User: The target is the gluconate-specific IIA component of a PTS system from Anaerostipes: MTEFMLLTHGDWGTSLLESARMIVGNIHGVHIFPLYPEDALADYTEKIRDVLDKEDGRQILMISDLNGGTTSNVAAVFSRTYENVSAVCGLGMEMMIAASELREELEGKELAKAVLSWTAEKNRDLECD

The starting binder is this nanobody: DVQLVESGGGLVQAGGSLRLSCAASGFTSGYNYMYWGRQAPGKGREWVSGIIEILRSSAYASSVKGRFTISRDNAKNTLYLQMNNLKPEDTALYYCAKKGTVNGEPVRYWGQGTQVTVSS

A model of the two together, with the target as the first chain:
């Protein structure tokens, strides 16, 4: 089953995961990589690589928080370098929930595409209620 | 007692339409993810479409996007799959599945399936 790596600016991925668990039940196989202003890119990348080496070729979906940001650039590099890594950006509650559900049936590029499809156009004006 | 019962399968000519239903019963309140899968003879299971109620969101496999529509009637606790422009490749046993939680752990339930056969 595909494992998740959450790449975020700051440590909010931990709180997000806890909140998602309150809705969908326990979510296993999630690794969290906060990026702080003082981090060197090489050091951040090394931390991620250390965990990847322990996964021993398991499928990985990296989920970053900000398109065009450092977390997304790092995820994109890993996805181009490792055959077992796919990457998407736009981490949030809806993406975390969708990913946790879909990984039991899908993996790799198909999982990434399905996750993006589920979360498309989810930001909406609540006035219409 | 949790039950999922599919119906609406049958024989149809290519280009035709069918509507599948999945009646769910015996579920308690809480998280609801429901989906359709299919299995053709001699092939593995294929995920077709799913819907997460709390997100009010659905997704489709690329092979069926634009032709199939998943929907749910919450009052009847029934999941639907509208299948249009059917192709011989869509021939399969179609089954419905539901995920929930028991004591904080994910649990999956399966129906027996309904056969769809698309003739050329």
């Amino acid at each position: 089953m595909t494992e998740f790596m959450l790449l975020t600016h700051g440590d909010w991925g931990t709180s997000l995961l806890e909140s998602a668990r309150m809705i969908v039940g326990n979510i296993h196989g999630v690794h969290i990589f906060p990026l702080y202003p003082e981090d060197a890119l090489a050091d951040y990348t090394e931390k991620i690589r250390d965990v990847l080496d322990k996964e021993d070729g398991r499928q990985i979906l990296m989920i970053s928080d900000l398109n065009g940001g450092t977390t997304s650039n790092v995820a994109a590099v890993f996805s181009r370098t490792y055959e077992n890594v796919s990457a998407v950006c736009g981490l949030g509650m809806e993406m975390m929930i969708a990913a946790s559900e879909l990984r039991e049936e899908l993996e790799g590029k198909e999982l990434a595409k399905a996750v993006l499809s589920w979360t498309a156009e989810k930001n909406r004006d609540l006035e219409c209620d | 007692d949790v039950q999922l019962v599919e119906s609406g399968g049958g024989l149809v000519q290519a280009g035709g339409s069918l509507r599948l239903s999945c009646a769910a019963s015996g579920f308690t309140s809480g998280y609801n993810y429901m989906y359709w899968g299919r299995q053709a003879p001699g092939k593995g299971r294929e995920w077709v479409s799913g819907i997460i109620e709390i997100l009010r969101s659905s997704a489709y496999a690329s092979s069926v996007k634009g032709r199939f529509t998943i929907s749910r009637d919450n009052a009847k606790n029934t999941l639907y799959l509208q299948m249009n422009n059917l192709k011989p490749e869509d021939t399969a046993l179609y089954y419905c599945a539901k995920k929930g939680t028991v004591n904080g752990e994910p649990v999956r339930y399966w129906g027996q399936g309904t056969q769809v056969t698309v003739s050329s």

With each chain numbered sequentially, what does the site look like?

Expert: The structures and outcomes here are all computed predictions, untested by experiment. The site is mostly helical. The binder's CDR2 covers a hydrophobic patch that includes target I97 and W118, while CDR1 and CDR3 meet an acidic cluster of target E101, E104 and E105. CDR3 also reaches a target loop at N26 and H28.

User: The first round changes K to A at position 99 and G to A at position 104. What happens?

Expert: The design ranks worse, so the start remains the running best. In CDR3, K99 forms salt bridges with target E101 and E104, and G104 makes a backbone hydrogen bond to target N26. The variant has no reliable pose. Losing the positive charge is a plausible cause, but neither mutation is tried alone.

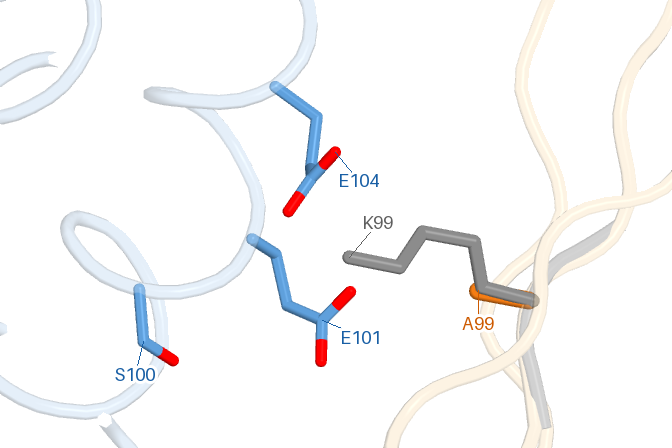
K to A at binder position 99, with the old side chain gray, the new one orange, and target S100, E101 and E104 blue. Here and below, any dashes link polar atoms that lie close in one sampled model; some don't hold up in repeat predictions, and the text doesn't count them.

User: What about A to G at position 59 with V to I at position 102?

Expert: This ranks better and becomes the running best. In CDR2, A59 rests against target W118, which glycine only grazes. CDR3 position 102 has no lasting contact either way. Elsewhere, binder L55 gains packing with target A98 and a backbone hydrogen bond to target K122, and binder Y33 replaces framework W47 against target L102. Binder K99 loses its bridge to target E104, and binder S57 its packing with target K122. Removing a methyl group may let CDR2 settle differently, though either mutation could be responsible.

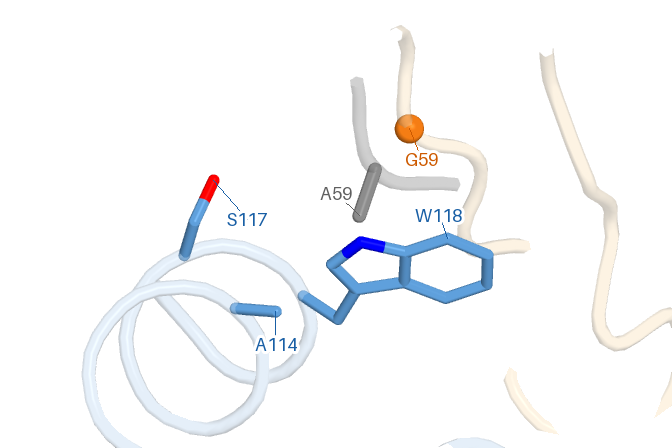
A to G at binder position 59, with target A114, S117 and W118.

User: And Y to N at position 35 with L to Y at position 55?

Expert: It ranks about the same and is not kept. In CDR1, asparagine preserves the hydrogen bond to target E105 but loses the ring's packing. In CDR2, tyrosine keeps target I97 and trades E94 and A98 for I23. Binder W47 picks up target L102 and A114, so gains and losses may cancel.

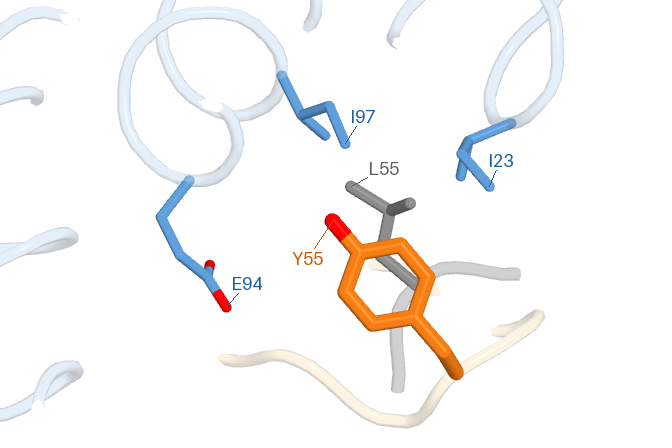
L to Y at binder position 55, with target I23, E94 and I97.

User: How does G to R at both positions 50 and 59 fare?

Expert: It ranks far worse, and the running best stands. Both CDR2 glycines lightly brush target W118. The variant cannot be placed with confidence, but two long, charged side chains probably lack room beside that ring.

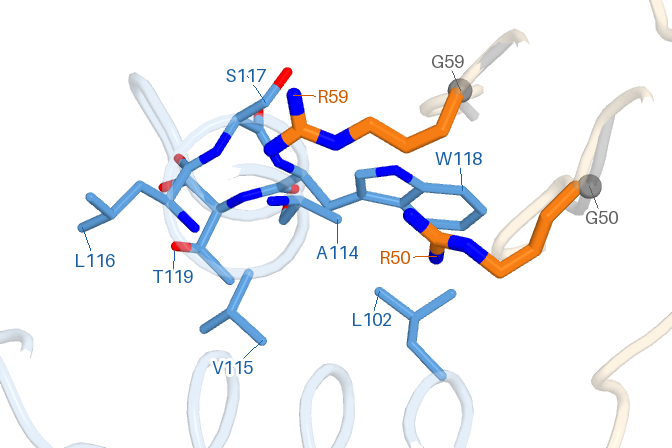
G to R at binder positions 50 and 59, with target L102 and A114 through T119.

User: Next is Y to I at position 33 with P to S at position 106.

Expert: That pair ranks worse and is dropped. Y33 in CDR1 lies against target E101, L102 and W118, whereas isoleucine meets V24 and E101. In CDR3, serine gives up proline's packing with target N26, and binder L55 also loses its contacts with target A98 and K122. Losing either ring could account for the decline.

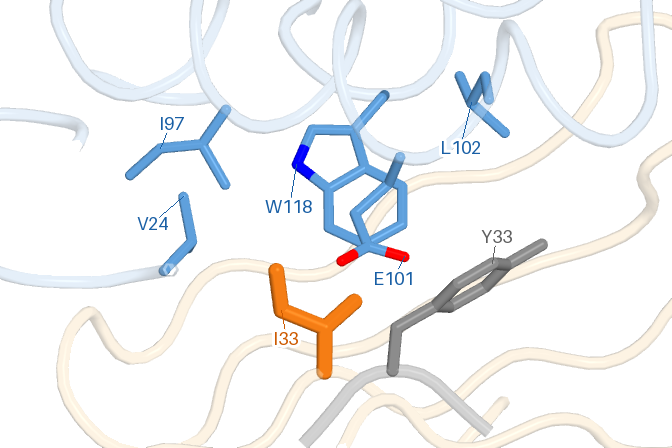
Y to I at binder position 33, with target V24, I97, E101, L102 and W118.

User: What comes of G to L at position 50 and S to I at position 57?

Expert: The result ranks far worse, so neither carries forward. S57 in CDR2 sits against target W118 and hydrogen bonds to its backbone and to target K122. Isoleucine has no hydroxyl, and leucine adds bulk beside the same tryptophan. With no dependable pose, lost bonds and crowding are only inferences.

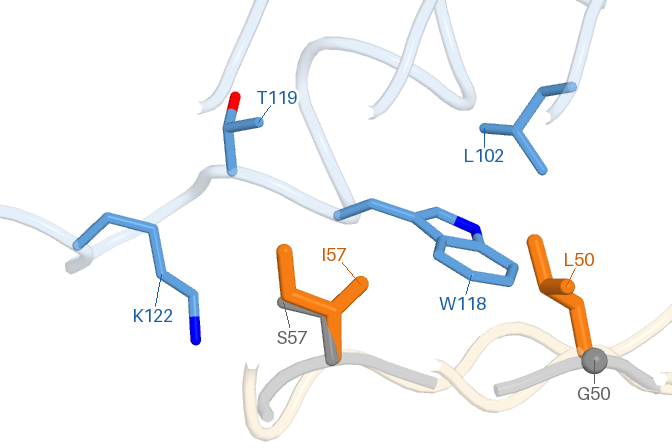
S to I at binder position 57 and G to L at position 50, with target L102, W118, T119 and K122.

User: And K to R at position 99 with E to N at position 105?

Expert: This round ranks worse, leaving the running best unchanged. Arginine keeps the bridge to target E101, adds one to E104, and shifts a hydrogen bond from the backbone of target S100 to that of N26. Binder E105, in CDR3, hydrogen bonds to target N26 and H28, and asparagine loses both bonds. That loss may outweigh the added salt bridge.

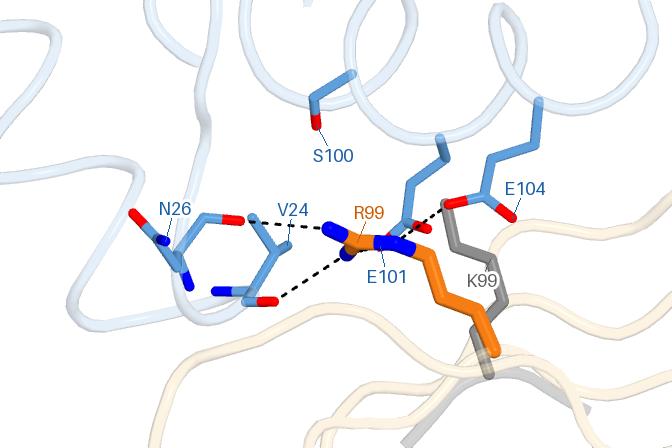
K to R at binder position 99, with target V24, N26, S100, E101 and E104.

User: What about Y to T at position 33 and S to I at position 58?

Expert: It ranks worse and is set aside. Threonine hydrogen bonds to target E101 but lacks tyrosine's reach to L102 and W118. CDR2 position 58 only skims target W118 before and after, so the missing aromatic ring seems the likelier cause.

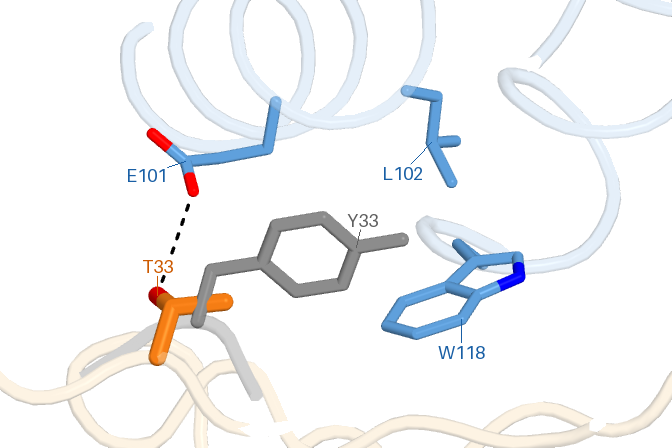
Y to T at binder position 33, with target E101, L102 and W118.

User: How about S to R at position 57 with T to D at position 101?

Expert: The variant ranks far worse and is discarded. No trustworthy pose emerges. Arginine probably cannot match serine's close fit with target W118 and K122. In CDR3, T101 grazes target V24 and G25, where a negative charge may be unwelcome.

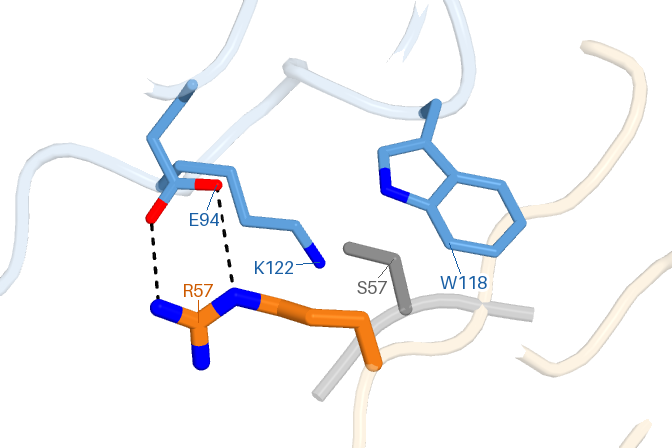
S to R at binder position 57, with target E94, W118 and K122.

User: Now take Y to T at position 31, Y to G at position 33 and S to R at position 58.

Expert: Together they rank far worse, and none is kept. The two CDR1 tyrosines cover target V24, E101, L102 and W118 between them, while binder S58 hardly meets the target. The new pose is uncertain, but removing both rings plausibly strips away too much packing.

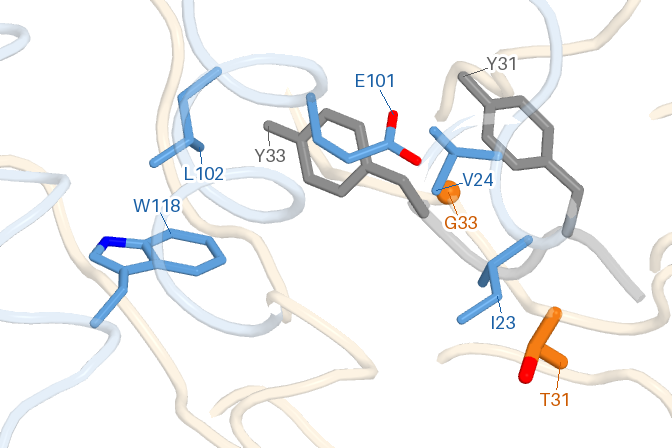
Y to T at binder position 31 and Y to G at position 33, with target I23, V24, E101, L102 and W118.

User: What of Y to T at position 35, G to Q at position 100 and T to V at position 101?

Expert: This ranks far better and is the new running best. Binder V101 packs against target G25, which threonine only brushed. Binder T35 largely lets go of target E105, and Q100 in CDR3 makes no stable contact. Binder Y33 leaves target L102 and W118 and hydrogen bonds to target E105, binder K99 regains target E104, and binder P106 adds target G25. A nonpolar valine may seat CDR3 better, but the three mutations cannot be separated.

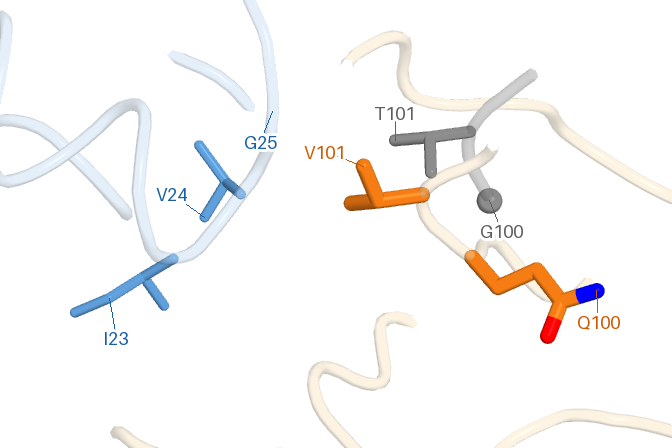
T to V at binder position 101 and G to Q at position 100, with target I23, V24 and G25.

User: Then Y to K at position 31 with S to L at position 58?

Expert: It ranks better, and both join the running best. Lysine gives up tyrosine's packing with target V24 and E101 and its hydrogen bond to E101, forming nothing steady in return. Leucine, like serine, just skims target W118. Binder Y33 gains packing with target E105, but the contacts do not really explain the improvement.

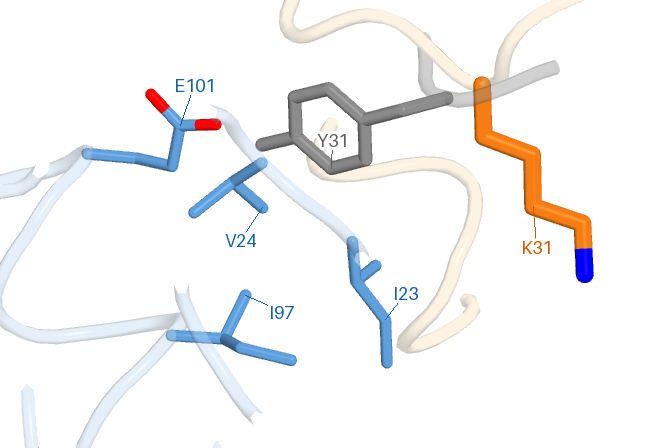
Y to K at binder position 31, with target I23, V24, I97 and E101.

User: What happens with S to I at position 57 and K to I at position 99?

Expert: That ranks far worse, so the running best holds. Isoleucine side chains can replace neither serine's hydrogen bonds to target W118 and K122 nor lysine's bridges to target E101 and E104. Either loss could explain why no clear pose is found.

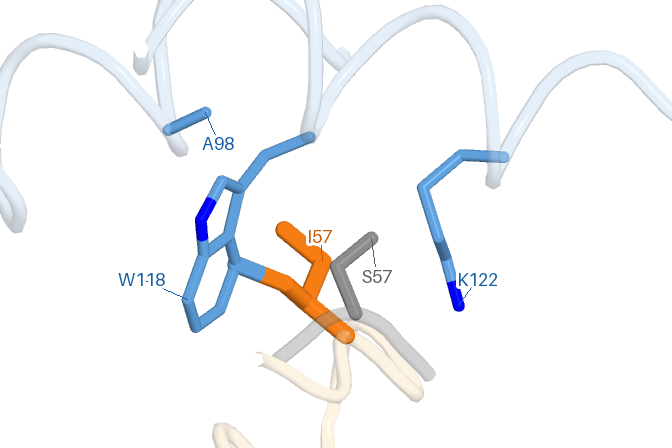
S to I at binder position 57, with target A98, W118 and K122.

User: And I to T at position 54 with K to N at position 99?

Expert: This also ranks far worse and is dropped. I54 in CDR2 only grazes target I23 and I97, so suspicion falls on the short, neutral asparagine, which cannot form salt bridges. The pose is too uncertain to confirm that.

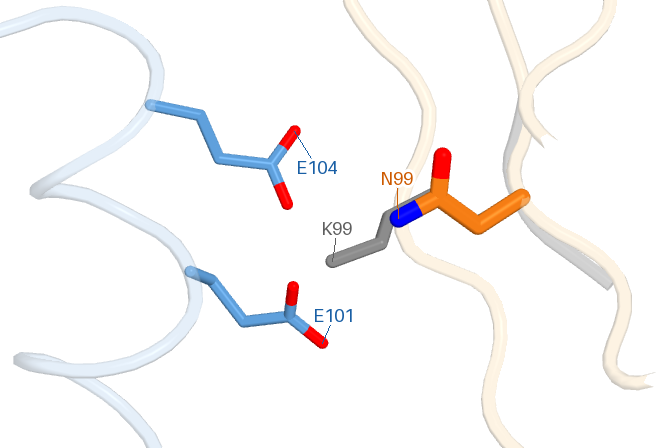
K to N at binder position 99, with target E101 and E104.

User: How about R to E at position 56 with K to Y at position 99?

Expert: The pair ranks far worse and is not carried forward. R56 in CDR2 has only glancing contact with target K122, while tyrosine puts a bulky, neutral ring where lysine meets the acidic cluster. That is the likelier problem, although there is no reliable pose to inspect.

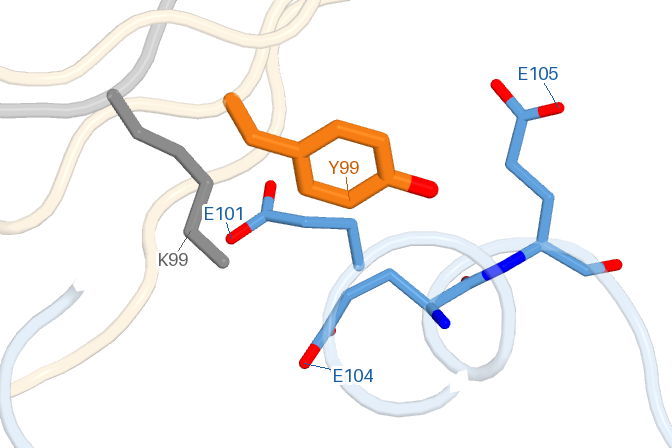
K to Y at binder position 99, with target E101, E104 and E105.

User: Which design is best overall?

Expert: The one from round twelve, which ranks far better than the start and has a confidently predicted interface. Its new residues are K31, T35, L58, G59, Q100, V101 and I102: DVQLVESGGGLVQAGGSLRLSCAASGFTSGKNYMTWGRQAPGKGREWVSGIIEILRSLGYASSVKGRFTISRDNAKNTLYLQMNNLKPEDTALYYCAKKQVINGEPVRYWGQGTQVTVSS

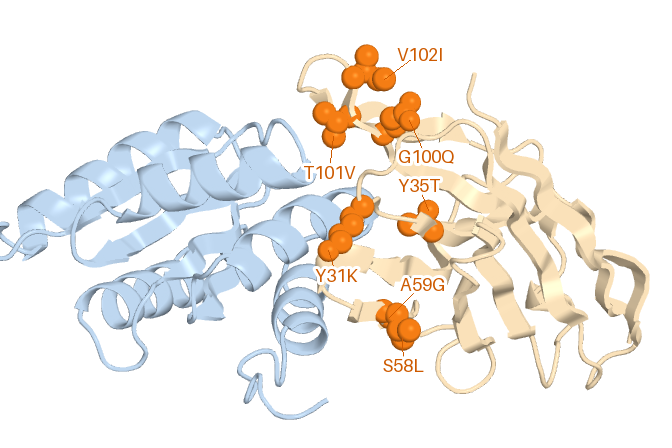
The final complex, with the target pale blue, the binder pale orange and side chains that differ from the start as orange spheres.

User: What does this target want from a binder?

Expert: The predictions favor positive charge facing target E101, E104 and E105, supplied by binder K99 and R108, with a tyrosine at position 33 alongside. They favor hydrophobic binder W47, I52 and L55 over the patch around target I97, A98 and W118, plus a small, hydrogen-bonding serine at 57. At the target loop of G25, N26 and H28, binder V101 and P106 provide packing, and binder G104 and E105 provide hydrogen bonds.

Because mutations always come in groups, the cautions are inferences: avoid neutral residues at binder position 99, smaller ones at 33, and bulky ones at 50, 57 or 59.